Researcher: The binder covers a patch of its target where a loop rich in aromatic and proline residues meets helices carrying both greasy and charged side chains. The target is a family 2 glycosyl transferase from Nocardioides, possibly only one domain of it. The binder is a 68-residue miniprotein with strands and helices.
Target sequence: MTVHPPEPDSTALMAELAAARAELAQLRTAQEQVAEREAELVAARDAAERIARTLSEALADRVRIDAAGRGRGSGLLKGRQKPVTRDEEAQLELIRGSELWDAAWYLRTYPDVIELGEDPALHFVRHPYYPVRHPSPRFDVRQYLIDHPDAVEQRINPLVHFLLTPESQGADAYPPKPR
Starting binder sequence: GRRRVVFYLRVEFGGEVHERFVAVDIDEDGDEDEINKEIIRQAEEEMEEVPPEIRKEFLKRLRKMLRQ

Computed backbone of the complex, before any changes:
Amino acid sequence: MTVHPPEPDSTALMAELAAARAELAQLRTAQEQVAEREAELVAARDAAERIARTLSEALADRVRIDAAGRGRGSGLLKGRQKPVTRDEEAQLELIRGSELWDAAWYLRTYPDVIELGEDPALHFVRHPYYPVRHPSPRFDVRQYLIDHPDAVEQRINPLVHFLLTPESQGADAYPPKPR
Amino acid sequence: GRRRVVFYLRVEFGGEVHERFVAVDIDEDGDEDEINKEIIRQAEEEMEEVPPEIRKEFLKRLRKMLRQ
């Protein structure tokens, strides 16, 4: 009789090791499947974002052309909109001249505005407080109104309120970007 | 004394977050219950554009804030 190797021939330990290895292989396969699905979702999201960006930029260009006074009925805007008041025209001039206003971003961020068929800048002027909407990713309306409750008290559009202050000169964001 | 106060209201309704700023004028020398009734009255007038079901939630939130 030779040998036996009680310690080297530990059948229960070998079975547990084999079971652990099988479980690890199953977990790796599951991880690979999750990663593949995530990559597919990211690719689909990226494709949809490119389409939305392209379409929103084209739409914003068309609205800009119509607003520049070539509205011979070729624009997207409807004749059913309430007439623009003098005060609203002044606000529009300030907003449209600001780098803090991004019409394409506004339209793709708030697609209900597209469905209404309104000029996005005019929509932003006419709906300053509900729902809270931002004029671009660089201007946080919520934070601005927390910081400047007098804009709420006077019912002034938050971007217009900011643009009438000296601090807006040269500003590329609100709140200012951290360094 | 008379003072203007701004409230920031944030509620969830229909799985979405809704938020609104409202401004009210109060007389701090008045009875607290009457001050709170006036706050609610003015806030409701300020939220005419808000759909009624959401406006109700905003007013519910405001009443809760006034009890604190």
How does the starting design sit on that patch?

Modeller: Binder strand 2 does much of the work. Its F21 lies among target R142, L145, I146 and V152, its E19 forms a salt bridge with target R142, and its H18 and R20 meet target Y130. On strand 1, binder V6 touches target P149, V152 and E153, and Y8 reaches target R142. Binder V50, P51 and F58 gather around target Y130, while E46 pairs with target R155. All of this is computed: the interfaces are generated by models, and scoring them gives the predicted effects on binding. Nothing is measured.

Researcher: Take this design as the template. What does F58→Y, on binder helix 2, do?

Modeller: It is expected to hurt binding badly, so F58 stays. In the template, F58 rests against target Y130. With Y58 the model finds no dependable placement for the binder, so there are no new contacts to compare. The likely problem is the added hydroxyl, which puts a polar group where a purely nonpolar ring was sitting.

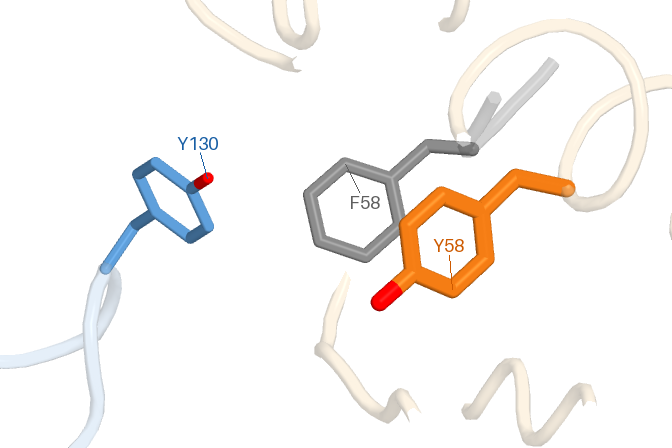
F58→Y beside target Y130, with the old side chain in gray, the new one in orange and the target in blue. In every panel, a dashed line is a polar contact in that particular model; the text goes by what most predictions agree on, which may be fewer bonds.

Researcher: The next step is V24→A, on binder strand 2. What happens?

Modeller: The modelled interaction gets weaker, and the template is unchanged. V24 has no lasting contact with the target, and the A24 version has no trustworthy pose. The contacts therefore don't explain the loss. Alanine is smaller, so the binder's own packing may suffer, but that is only a guess.

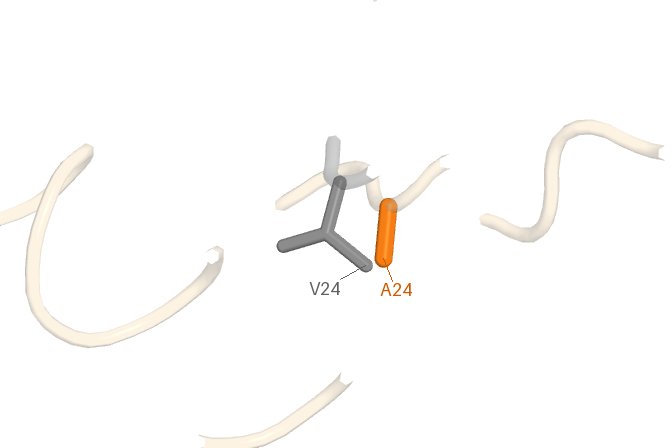
V24→A, with no target residue close enough to be drawn.

Researcher: What about E19→K, on the same strand?

Modeller: This mutation is expected to hurt severely, and E19 is kept. In the template, E19 lies against target V132 and R142 and forms a salt bridge with R142. K19 yields no reliable pose. The charge reversal probably matters most, since it would set a positive side chain against a positive arginine.

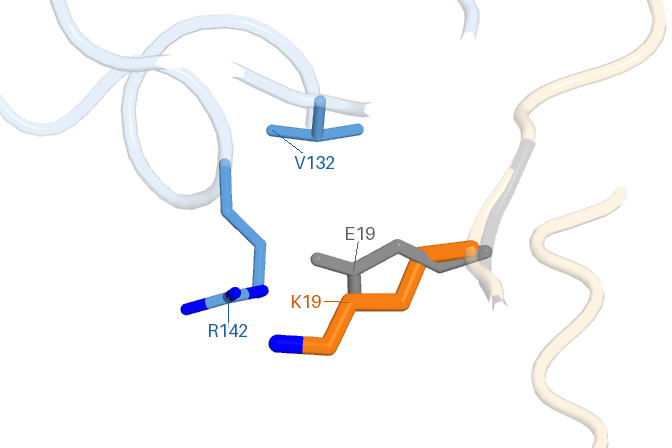
E19→K laid onto the earlier design's pose, near target V132 and R142.

Researcher: Now two mutations together: V22→M on strand 2 and V50→I in a binder loop. What is their combined effect?

Modeller: The modelled interaction gets much stronger, and both mutations enter the template. Residue 22 only grazes target V152 before and after, and residue 50 stays against target Y130. Elsewhere, binder F21 gains a backbone-to-backbone hydrogen bond with target Y129 and also touches that residue, while R20 lets go of it. Larger nonpolar side chains may help the strand and loop settle, but the step can't say which mutation deserves the credit.

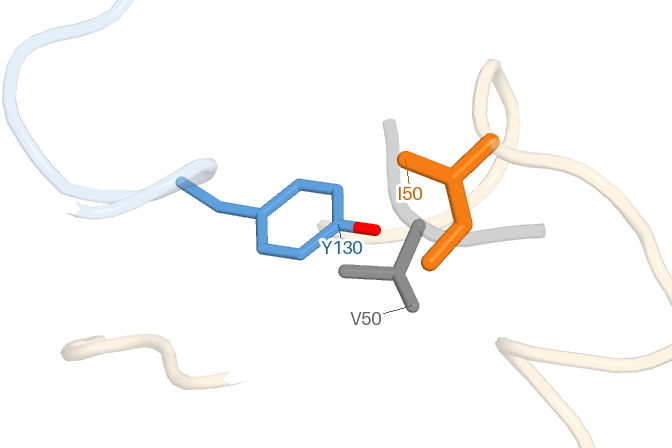
V50→I beside target Y130.

Researcher: From that new template, what do R2→K on strand 1 and D33→E on helix 1 do?

Modeller: Together they are expected to make next to no difference, so neither is adopted. Neither position holds a lasting contact with the target, before or after. Both swaps also preserve charge, which fits the flat result.

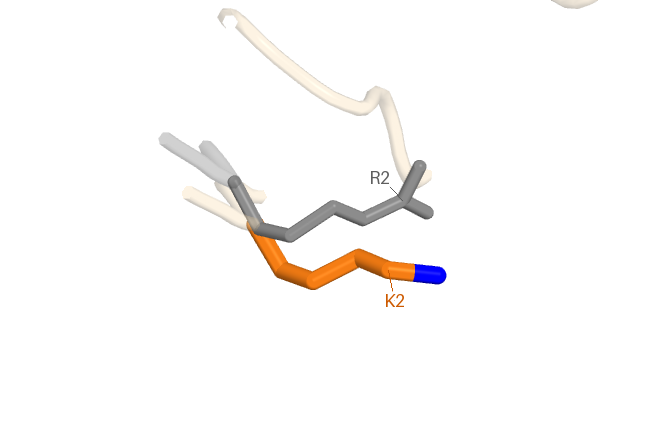
R2→K, with no target residue close enough to be drawn.

Researcher: And K64→R, on helix 2?

Modeller: The modelled interaction stays about as strong as before, and K64 remains. Lysine and arginine are both positively charged, and neither meets the target here, so little change is unsurprising.

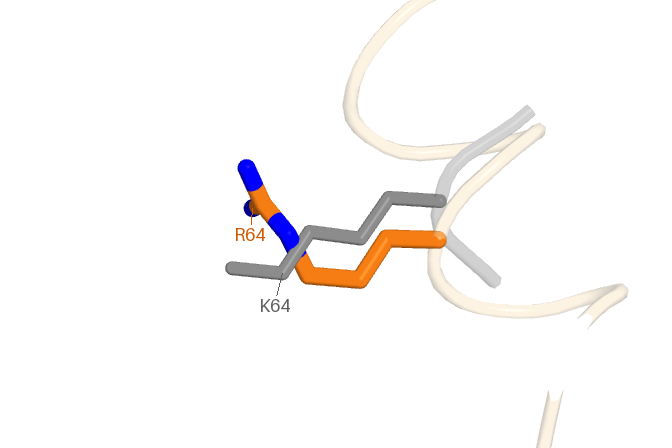
K64→R, with no target residue close enough to be drawn.

Researcher: How does D33→E fare when paired with E57→A, on helix 2?

Modeller: The pair is expected neither to help nor to hurt noticeably, and the template carries on without it. Neither residue touches the target in either version. Further away, binder H18 loses its hydrogen bond to target Y130, and binder R10 is no longer close to the like-charged target R142. One lost attraction and one eased repulsion may roughly cancel.

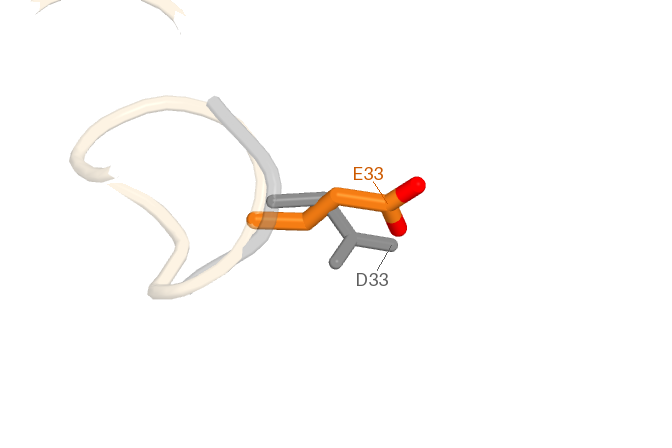
D33→E, with no target residue close enough to be drawn.

Researcher: The next pair is E46→S on helix 1 and F58→L on helix 2. What do they do?

Modeller: Together they are expected to hurt a great deal, so both originals stay. E46 holds a salt bridge with target R155, and F58 covers target Y130. The double variant has no pose worth trusting. Serine can't supply the negative charge and leucine lacks the aromatic ring, so either loss could contribute. This step doesn't separate them.

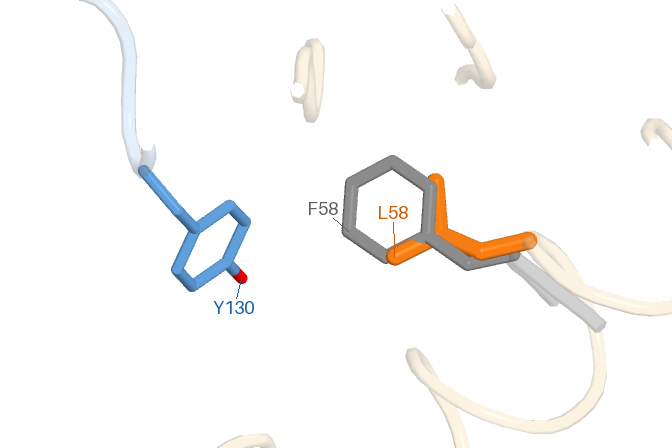
F58→L beside target Y130.

Researcher: What does H18→I, on strand 2, do?

Modeller: It weakens the modelled interaction, and H18 stays in the template. The histidine's hydrogen bond to target Y130 gives way to nonpolar contact with the same residue. Binder E19 gains a backbone-to-backbone hydrogen bond with target V132, while A23 loses its touch on target V152. Losing a polar partner for the tyrosine may matter, but D33→E/E57→A lost the same hydrogen bond at no predicted cost. The contacts leave the cause open.

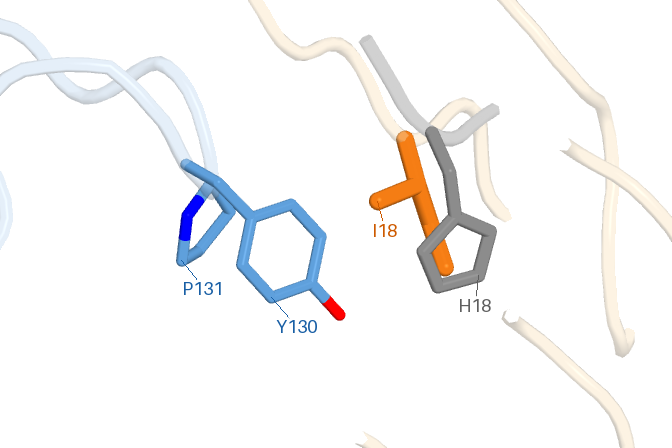
H18→I near target Y130 and P131.

Researcher: Consider F21→D, at the middle of strand 2.

Modeller: It is expected to hurt drastically, and F21 is retained. In the template, this phenylalanine touches target Y129, V132, R142, L145, I146 and V152, and its backbone bonds to that of Y129. D21 gives no credible pose. A small, charged side chain is probably a poor replacement for a large nonpolar ring in such a greasy spot.

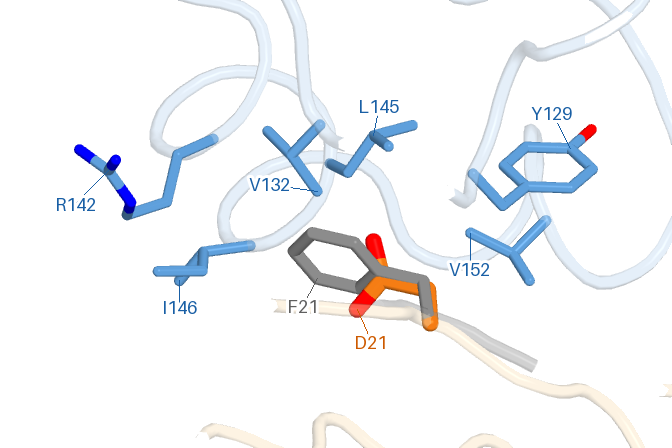
F21→D laid onto the earlier design's pose, among target Y129, V132, R142, L145, I146 and V152.

Researcher: What follows from I50→V in the loop together with I54→P on helix 2?

Modeller: The modelled interaction gets weaker, so the template keeps both isoleucines. Yet the listed contacts hardly move: residue 50 still rests on target Y130, and residue 54 still only brushes it. Valine offers a slightly smaller nonpolar surface, which may count, but the contacts don't explain the drop or show which mutation causes it.

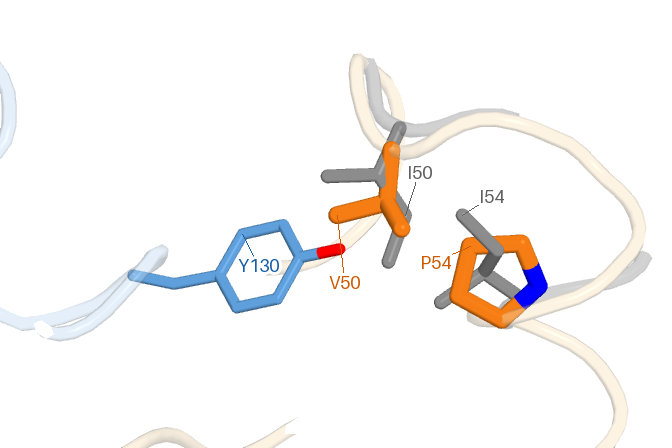
I50→V and I54→P near target Y130.

Researcher: And R4→K on strand 1 with F21→V on strand 2?

Modeller: Binding is expected to suffer heavily, and neither mutation is kept. R4's side chain hydrogen-bonds to the backbone of target E153 and lies against that residue, though it also sits near the like-charged target R155. F21 has the broad set of contacts described for F21→D. The double variant loses any dependable pose. Valine is smaller than phenylalanine and not aromatic, a plausible cause, but the share owed to R4→K is unknown.

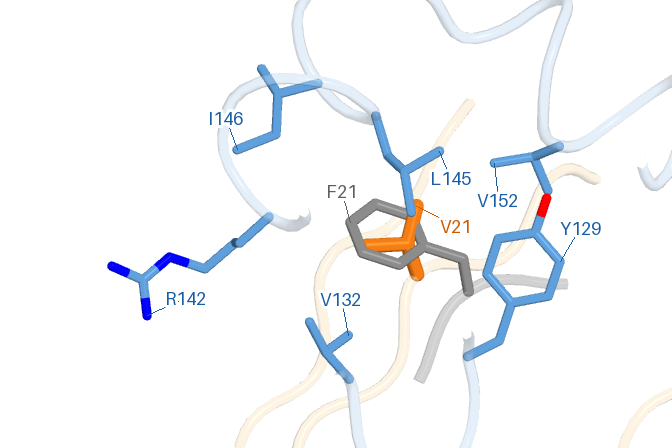
F21→V among target Y129, V132, R142, L145, I146 and V152.

Researcher: What does R20→M, on strand 2, do?

Modeller: It is expected to help, and M20 joins the template. Both side chains rest against target Y130, so the contact survives while its character changes. Methionine offers the aromatic ring a nonpolar, uncharged surface, which probably suits it better than arginine. Binder R10 also moves out of range of the like-charged target R142.

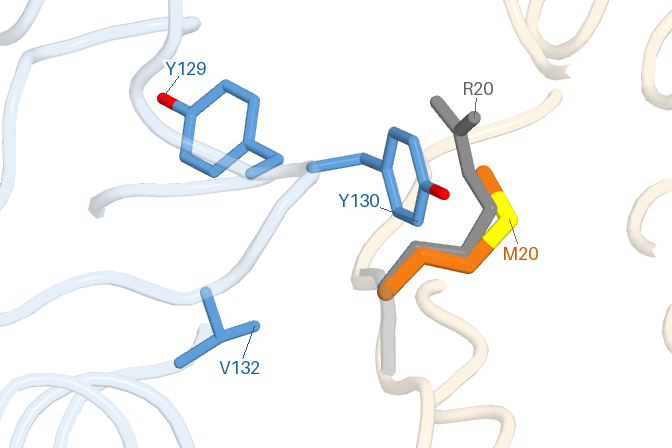
R20→M near target Y129, Y130 and V132.

Researcher: With M20 in place, what does G30→A do, in a binder loop?

Modeller: The modelled interaction is essentially unchanged, and G30 stays. Neither glycine nor alanine makes lasting contact with the target, so one small side chain here has little to act on.

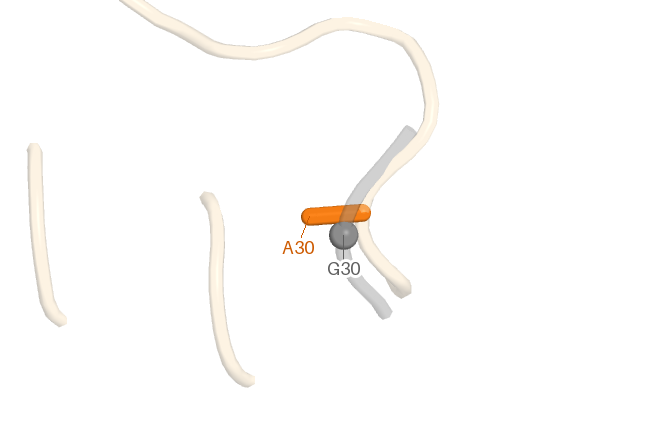
G30→A, with no target residue close enough to be drawn.

Researcher: And K60→A, on helix 2?

Modeller: No real gain or loss is expected, so K60 remains. Position 60 doesn't meet the target in either form. Binder R10 comes back near target R142, like charge to like charge, without any clear predicted penalty. That closeness probably matters little.

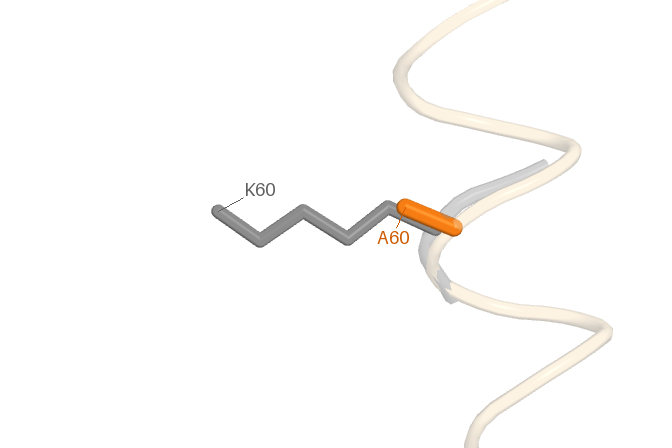
K60→A, with no target residue close enough to be drawn.

Researcher: Back on strand 2, what about M20→P?

Modeller: This is expected to hurt very badly, and M20 is kept. The methionine's contact with target Y130 has no counterpart to compare, because P20 produces no reliable pose. Proline is rigid and lacks the backbone N–H that strands commonly use for pairing, so it probably disturbs the strand itself.

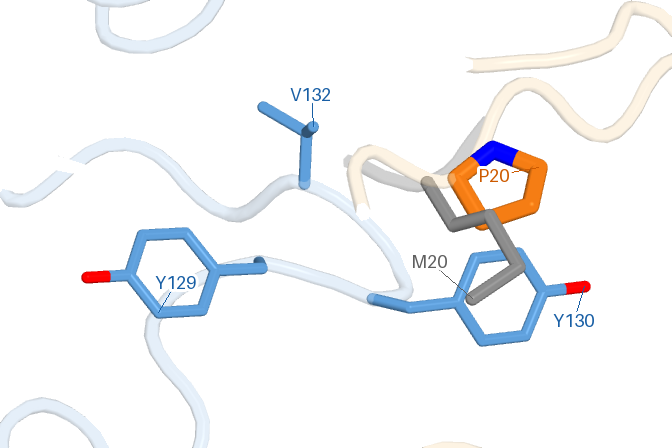
M20→P near target Y129, Y130 and V132.

Researcher: And E19→Y, on the same strand?

Modeller: The modelled interaction gets far weaker, so E19 stays. Y19 still touches target V132 and R142, but the salt bridge with R142 is gone. There are gains nearby: binder Y8 hydrogen-bonds to target R142 and touches I146, and the backbone of binder A23 hydrogen-bonds to target R155. They evidently don't compensate. The missing negative charge is the likeliest reason, in line with E19→K.

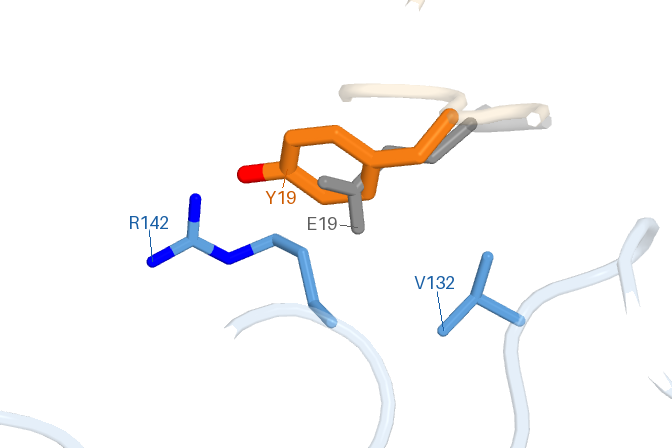
E19→Y near target V132 and R142.

Researcher: Which design is the best overall, then?

Modeller: It is the starting design plus V22→M, V50→I and R20→M, and its modelled interaction is much stronger than the start's.
Final binder sequence: GRRRVVFYLRVEFGGEVHEMFMAVDIDEDGDEDEINKEIIRQAEEEMEEIPPEIRKEFLKRLRKMLRQ

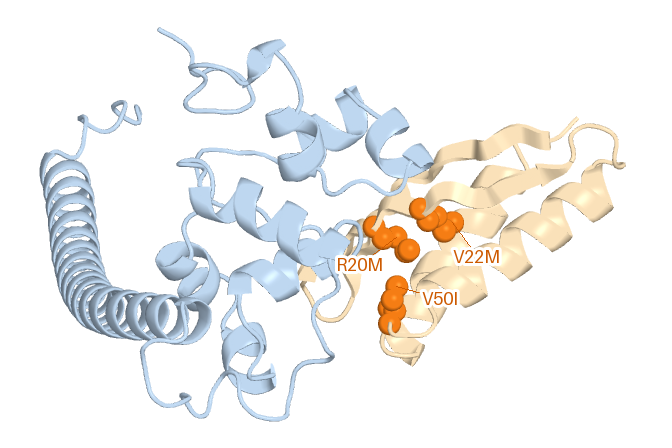
The whole final complex, with the target in pale blue, the binder in pale orange and the side chains that differ from the start as orange spheres.

Researcher: What does this target want from a binder?

Modeller: The predictions favor a large aromatic, nonpolar side chain at binder position 21, set among target Y129, V132, R142, L145, I146 and V152. Aspartate fails there alone, and valine fails alongside R4→K. Position 19 needs a negative charge for target R142: lysine and tyrosine both do badly, even though tyrosine keeps the contact.

Around target Y130, the predictions favor nonpolar surface. Phenylalanine suits position 58, where a hydroxyl alone is costly; leucine also fails, but only together with E46→S. Methionine beats arginine at position 20, and proline should be avoided there. Isoleucine looks good at position 50, though it arrives with V22→M and its reversal to valine comes with I54→P, so its own effect is never isolated. H18 is best left alone, for reasons that remain unclear.

R4 and E46 make sensible polar contacts with target E153 and R155, but neither is tested by itself. Away from the target, the swaps tried at positions 2, 30, 33, 57, 60 and 64 change little. V24 is the warning: it has no lasting contact, yet trimming it is expected to hurt. Whether any of these designs really binds is still unknown.